# Fitting a minibinder to a surface of tyrosines and positive charges

Lysine and arginine end in a positive charge, yet much of their length is hydrocarbon. Tyrosine offers both a flat ring and a hydroxyl. A surface rich in these residues poses a chemical problem, since each can be met by packing or by polar pairing. The UPF0213 protein MGAS10750_Spy1258, from Streptococcus pyogenes serotype M4, presented such a surface to an 86-residue minibinder.

Target sequence: MTTKKAYMYVLECVDKTLYTGYTTDLKKRLATHNAGKGAKYTRYRLPVSLLYYEVFDSKEAAMSAEALFKKRKTRSQKLAYIATHQKEKKNH

Starting binder: QNLMPLEEVERLVRRVLRKAAKAKSKAEIEAVVRAEVEKVPSFTEADLDRLILAKGPEIQDGYPSSLTDRVFDLMGEAAKEQAARQ

No experiments were involved: every structure and binding outcome here was computed.

In the starting model, the binder's third helix lay against target Lys40, Tyr41 and Tyr44, while its fourth reached target Tyr19, Thr20 and Glu66. Each candidate was built on, and compared with, the best design so far, called the parent sequence.

## Candidate 1: D49W

Predicted binding by the D49W variant trailed that of the parent sequence. Binder Asp49, in the third helix, had formed a salt bridge with target Lys40 and a hydrogen bond to target Tyr44. Tryptophan kept only the packing on Tyr44, and binder Glu45 also lost its bridge to Lys40. The larger ring apparently could not repay the lost polar pairing.

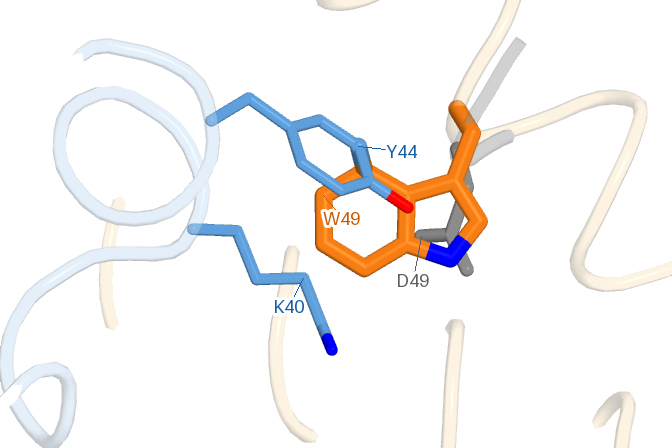
D49W near target Lys40 and Tyr44, with the old side chain gray, the new one orange and target residues blue. Only one of the repeated predictions is pictured each time, with dashes for its possible hydrogen bonds; a bond that most other predictions lack is treated as absent in the text.

## Candidate 2: Q60L/S65Q

The binder bearing Q60L/S65Q underperformed the parent sequence in the prediction. Leu60, in the third helix, rested on target Tyr41 as glutamine had. In the fourth helix, Gln65 packed against target Tyr19 and Thr20 but lacked serine's hydrogen bonds to the Thr20 backbone and to Lys70. That loss may explain the decline, though neither substitution was tested alone.

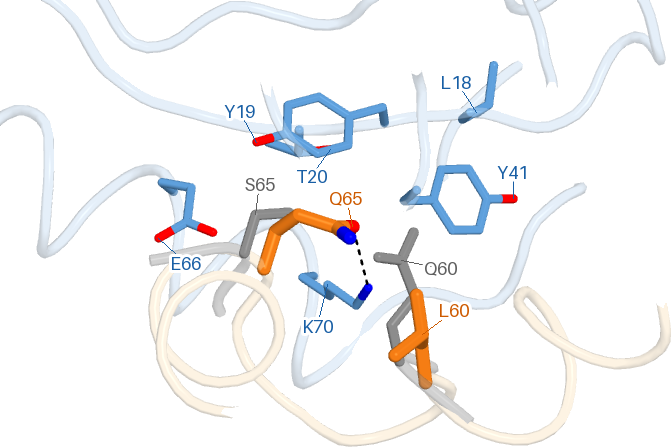
Q60L/S65Q beside target Tyr19, Thr20, Tyr41, Glu66 and Lys70.

## Candidate 3: V9T/Q60H

The V9T/Q60H change seemed to help predicted binding greatly. Binder position 9, in the first helix, had no lasting target contact before or after. Where Gln60 had packed only on target Tyr41, histidine also packed on Tyr19 and Lys70, hydrogen-bonded to the Thr20 backbone and made a backbone hydrogen bond to Lys70. Binder Ser65 gave up its contacts with Tyr19 and Thr20, and Asp49 its salt bridge.

A flat ring with polar nitrogens plausibly suited a spot lined by tyrosines and exposed backbone, although V9T could have contributed. Both substitutions were carried forward.

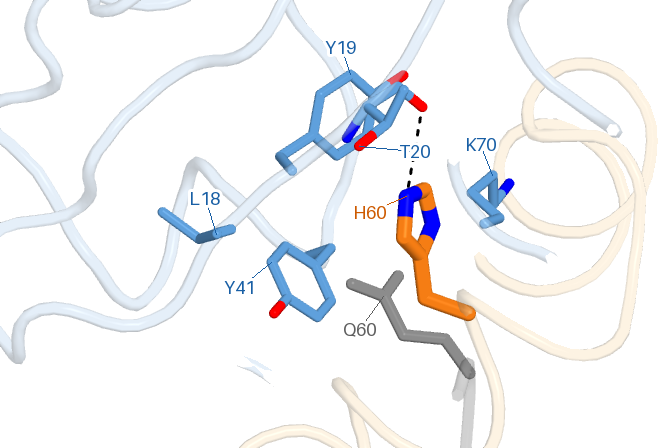
Q60H among target Leu18, Tyr19, Thr20, Tyr41 and Lys70.

## Candidate 4: S65A/D73S

When S65A/D73S was introduced, the modelled complex was much weaker, with no reliable placement for the binder. In the parent's fourth helix, Ser65 had hydrogen-bonded to target Glu66, and Asp73 had formed a salt bridge with target Arg43. Alanine lacks the hydroxyl and serine lacks the charge, so either loss could have mattered.

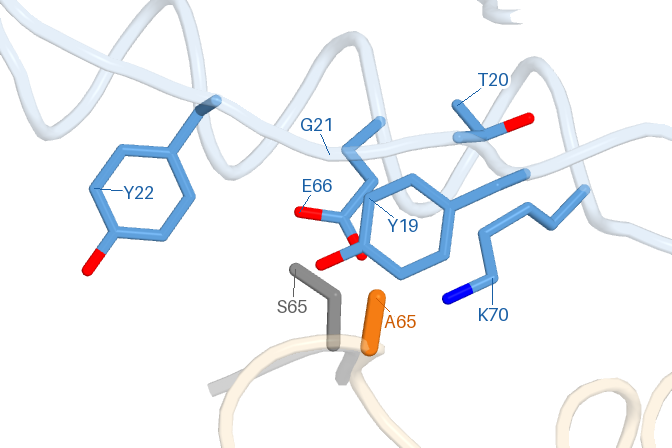
S65A near target Tyr22, Glu66 and Lys70, with the variant laid onto the earlier design's pose.

## Candidate 5: H60M/F72E

The H60M/F72E mutant was predicted to reduce affinity. Of histidine's contacts, Met60 retained only the packing on target Tyr41. Glu72, in the fourth helix, packed on target Lys40 as phenylalanine had and added a hydrogen bond to its backbone. Losing the histidine network seemed the likelier cause, but the pair was not separated.

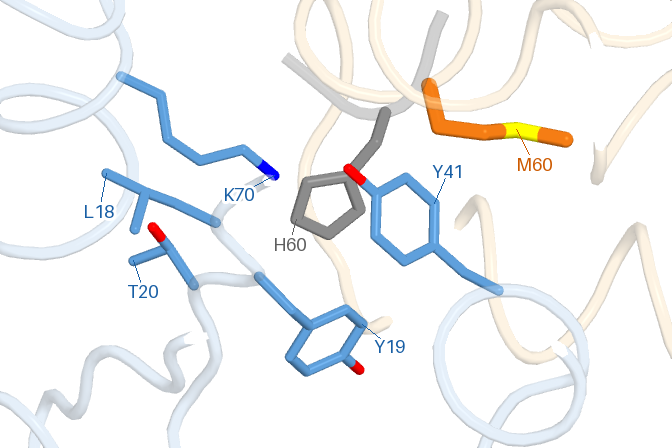
H60M beside target Tyr19, Thr20, Tyr41 and Lys70.

## Candidate 6: E45D/D69Y

Computed binding by the E45D/D69Y variant fell far behind that of the parent sequence, and no trustworthy complex emerged. Binder Glu45, in the third helix, had paired with target Lys40. Asp69, in the fourth, had bridged to target Arg29, hydrogen-bonded to Tyr19 and packed on Tyr19 and Ala39. One acid was shortened and the other replaced by a bulky neutral ring, leaving the cause ambiguous.

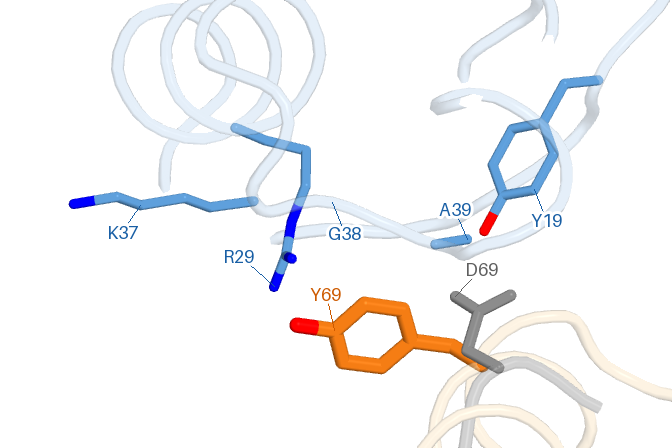
D69Y near target Tyr19, Arg29 and Ala39.

## Candidate 7: D69S

The binder bearing D69S was predicted to perform far below the parent sequence. Serine only grazed target Ala39, without the salt bridge to Arg29 or the hydrogen bond to Tyr19. This single substitution suggested that being small and polar was not enough here: the position probably needed a carboxylate's charge and reach.

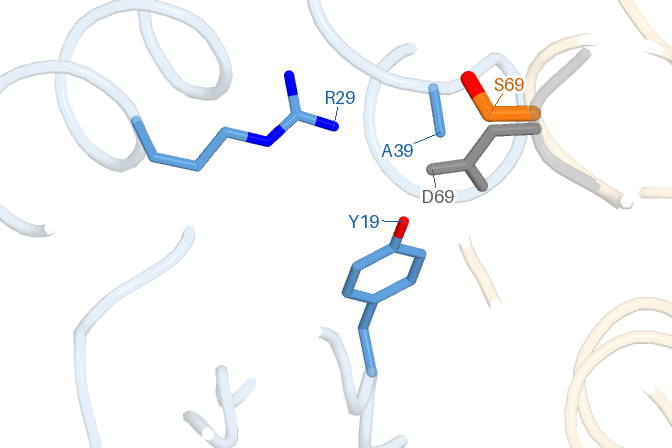
D69S with target Tyr19, Arg29 and Ala39.

## Candidate 8: H60T

The H60T change seemed to hurt modelled binding badly. Threonine merely brushed target Tyr41 and Lys70, and binder Asp61 lost its salt bridge with target Lys78. Binder Ser65 returned to target Tyr19 and Thr20, and Asp49 to Lys40, without making up the difference. A short, branched side chain apparently could not span the space that histidine had filled.

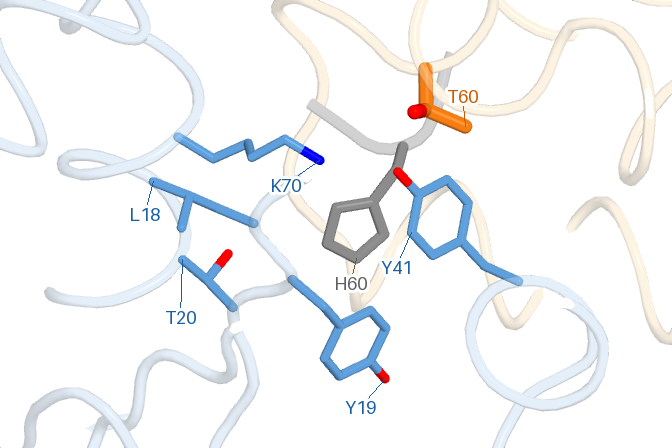
H60T among target Tyr19, Thr20, Tyr41 and Lys70.

## Candidate 9: I52W/P57F

With I52W/P57F introduced, the predicted complex was far weaker. Both positions lay in the binder's third helix. Ile52 had packed on target Lys40 and Tyr44, whereas tryptophan lay on Tyr41 and Tyr44, keeping the backbone hydrogen bond to Arg45. Pro57 had sat against target Thr17 and Tyr41, but phenylalanine only skimmed Leu18, Tyr41 and Lys78. Added bulk, the loss of proline's backbone constraint, or both may have spoiled the fit.

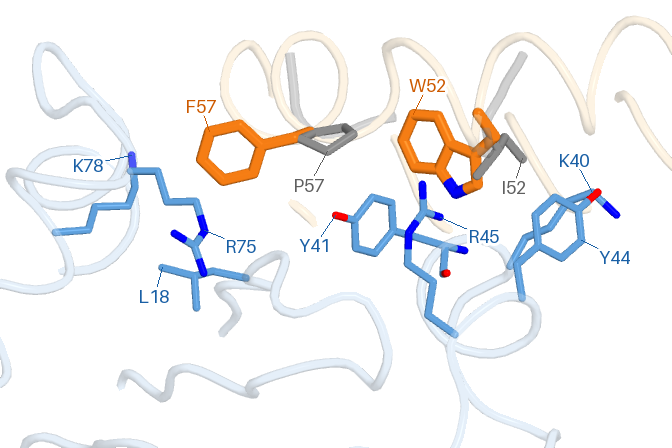
I52W/P57F near target Leu18, Lys40, Tyr41, Tyr44, Arg45 and Lys78.

## Candidate 10: D69M

The calculations classed D69M as strongly affinity-reducing and could not place the binder with confidence. Methionine offered length and a hydrophobic surface, but no charge for target Arg29 and no good hydrogen-bonding partner for Tyr19. Like serine, it pointed to the carboxylate as the feature that mattered.

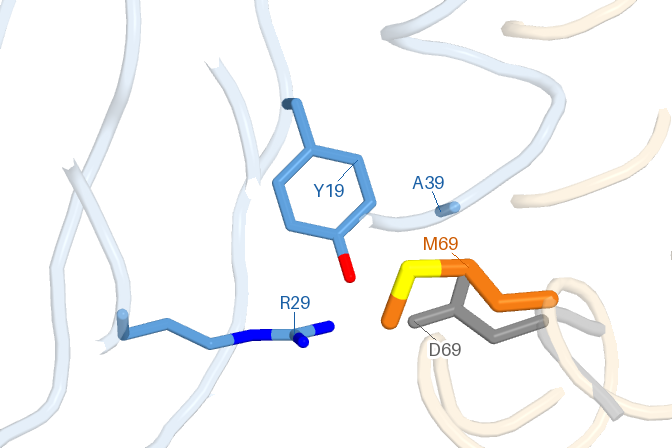
D69M near target Tyr19, Arg29 and Ala39, with the variant laid onto the earlier design's pose.

## Candidate 11: Y63D

Predicted binding by the Y63D variant trailed that of the parent sequence by a wide margin. Binder Tyr63, in the loop between the third and fourth helices, had made a backbone hydrogen bond to target Lys70. Aspartate kept it, packed on target Leu18 and formed a salt bridge with Lys78.

Despite these and other new contacts, binder Asp61 lost its own bridge to Lys78, and His60 lost its hold on target Tyr19 and Thr20. Removing the tyrosine may have reshaped the loop at its neighbors' expense.

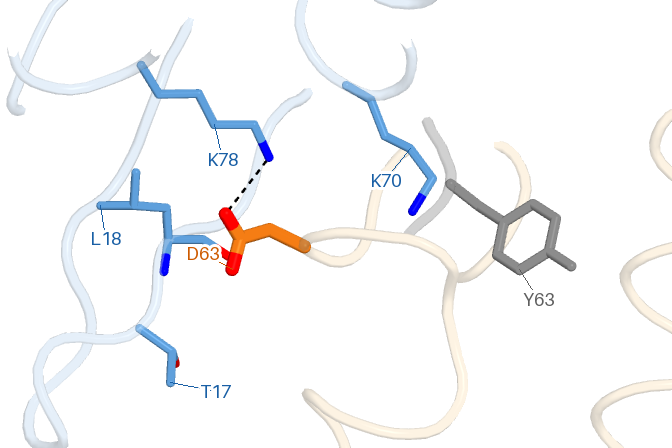
Y63D near target Leu18, Lys70 and Lys78, with the old binder laid onto the new pose.

## Candidate 12: G62A

The binder bearing G62A outperformed the parent sequence in the prediction. Position 62, at the end of the third helix, made no persistent target contact as either residue, though binder Asp49 regained its salt bridge with target Lys40. Alanine favors helices more than glycine does and may have steadied the stretch carrying His60 and Asp61. G62A joined the parent sequence.

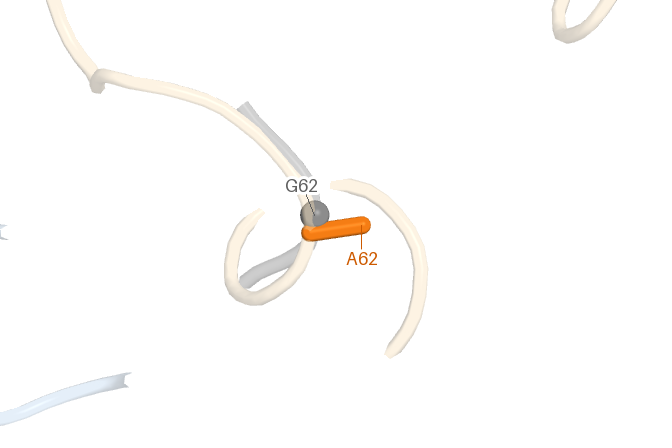
G62A, with no target residue close enough to be drawn.

## Candidate 13: L48E/I52T

The L48E/I52T change seemed to hurt predicted binding. Binder Leu48 and Ile52 had both packed on target Lys40 from the third helix. Glu48 kept that packing and added a salt bridge, but binder Glu45 and Asp49 lost theirs to the same lysine. Thr52 packed on target Tyr44 instead, and binder His60 slipped off Tyr19. The new acid may simply have displaced existing partners while the lysine lost hydrophobic cover.

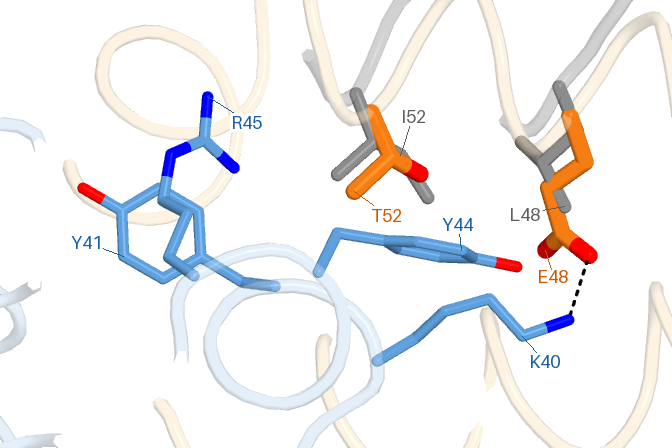
L48E/I52T beside target Lys40, Tyr41, Tyr44 and Arg45.

## Candidate 14: L48K/Y63V

When L48K/Y63V was introduced, the computed complex was much weaker and its arrangement uncertain. Lysine put a positive charge where binder Leu48 had packed on target Lys40, inviting repulsion. Valine replaced the loop tyrosine whose backbone had bonded to target Lys70, perhaps altering the loop's shape. Either could have been responsible.

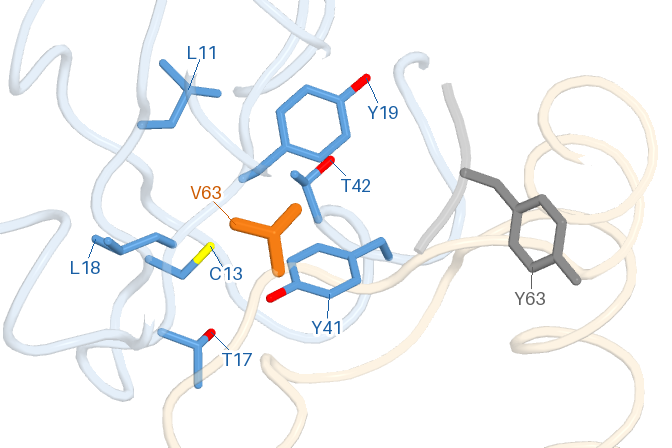
Y63V near target Thr17, Leu18, Tyr19 and Tyr41, with the variant laid onto the earlier design's pose.

## Candidate 15: E38A

The E38A mutant came out roughly neutral for predicted affinity. Binder position 38, in the second helix, had no sustained target contact as glutamate or alanine. The parent sequence was retained.

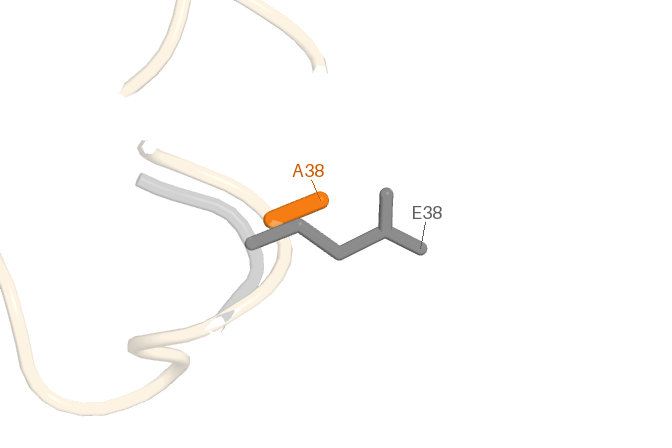
E38A, with no target residue near enough to appear.

## Candidate 16: E30K/T68E

Modelled binding by the E30K/T68E variant surpassed that of the parent sequence. Binder position 30, in the second helix, stayed off the interface. In the fourth helix, Thr68 had made no steady contact, and glutamate only lightly touched target Tyr19 and Tyr41. Binder Glu45 and Asp49 lost their bridges to target Lys40, and Asp69 its packing on Tyr19.

These contacts did not explain the gain. An extra acid facing a positive surface might have helped, but neither substitution was isolated. Both were carried forward.

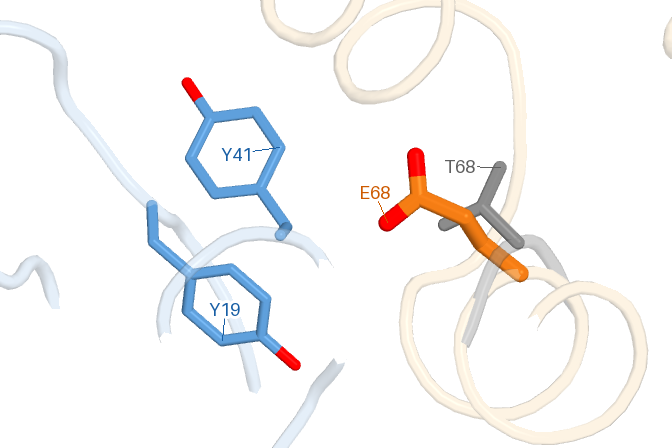
T68E beside target Tyr19 and Tyr41.

## Candidate 17: E38A

The binder bearing E38A, now on the updated parent sequence, was predicted to perform much like that parent. Again, neither side chain engaged the target from the second helix, and the substitution was not kept.

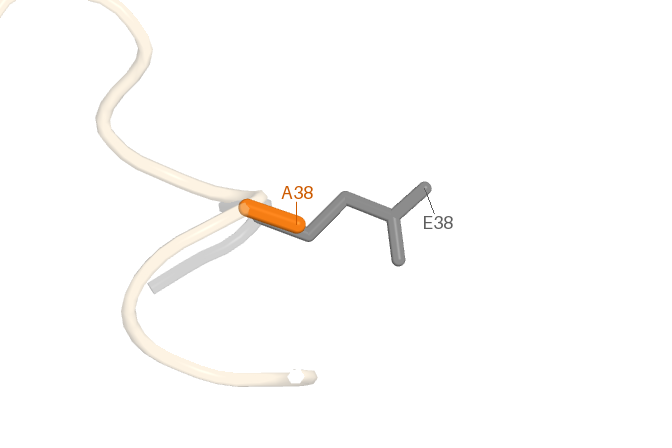
E38A in the updated binder, with no target residue close enough to be drawn.

## Candidate 18: V40D/R70F

The V40D/R70F change seemed to do little to predicted binding. Binder Val40 lay in a loop and binder Arg70 in the fourth helix, and neither they nor their replacements made lasting target contacts. That probably explained why such large chemical changes were tolerated. The parent sequence stayed in place.

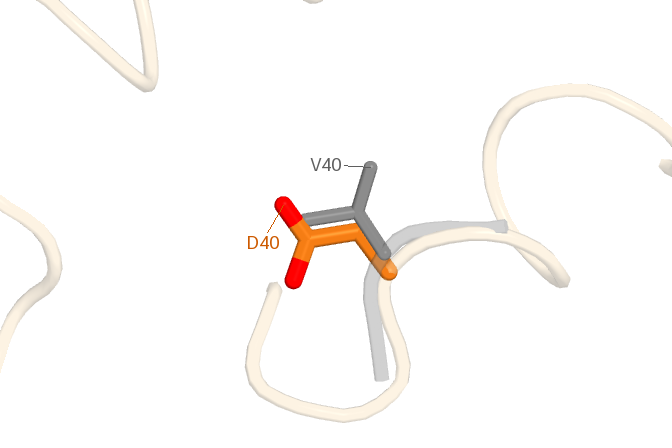
V40D, with no target residue within drawing range.

## Candidate 19: E68D/D69R

With E68D/D69R introduced, the modelled complex was far weaker. The shorter Asp68 lost glutamate's light touch on target Tyr19 and Tyr41. Arg69 still packed on target Ala39, but lost the hydrogen bond to Tyr19 and set a positive charge near Arg29 in place of a salt bridge. The charge reversal was the likelier cause, given the single substitutions at position 69.

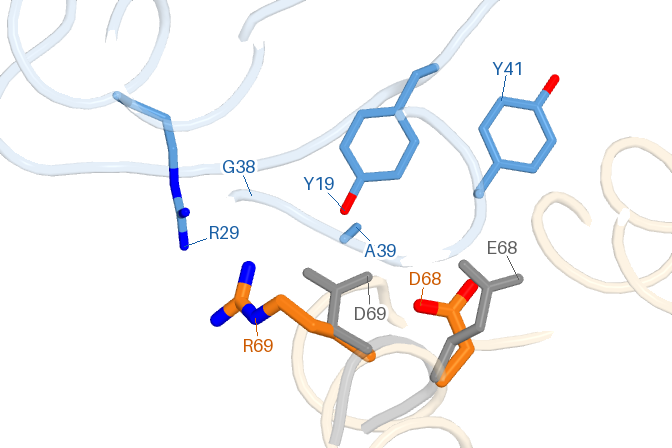
E68D/D69R near target Tyr19, Arg29, Ala39 and Tyr41.

## The final design

The best design overall was candidate 16, carrying V9T/E30K/Q60H/G62A/T68E. It was predicted to bind far better than the starting binder, with a confidently modelled interface.

Final sequence: QNLMPLEETERLVRRVLRKAAKAKSKAEIKAVVRAEVEKVPSFTEADLDRLILAKGPEIHDAYPSSLEDRVFDLMGEAAKEQAARQ

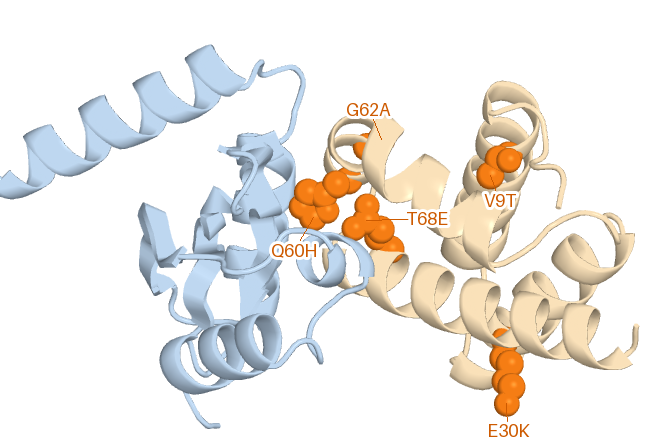
The whole final complex, with the target pale blue, the binder pale orange and side chains that differ from the start as orange spheres.

## What this target wants

The predictions most clearly favored two binder residues. Histidine at 60 packed among target Tyr19, Tyr41 and Lys70 while bonding to the Thr20 backbone. Aspartate at 69 paired with target Arg29 and Tyr19. Every replacement of either fared worse, including those made alone. Nearby, the models preferred alanine to glycine at binder position 62, and tyrosine at 63, with Asp61 left to pair with target Lys78.

Evidence from paired substitutions was less decisive, but it favored hydrophobic Leu48 and Ile52 against target Lys40, compact Pro57 against Thr17 and Tyr41, Ser65 for Glu66, and Asp73 for Arg43. Binder Asp49 was preferred to tryptophan beside target Tyr44, although its salt bridge to Lys40 came and went without tracking the outcome.

The predictions argued against extra bulk along the third helix, positive charges facing target Arg29 or Lys40, and new acids that merely took over another residue's partner. They favored side chains that met both the shape and the polar groups of this surface while leaving neighboring contacts intact.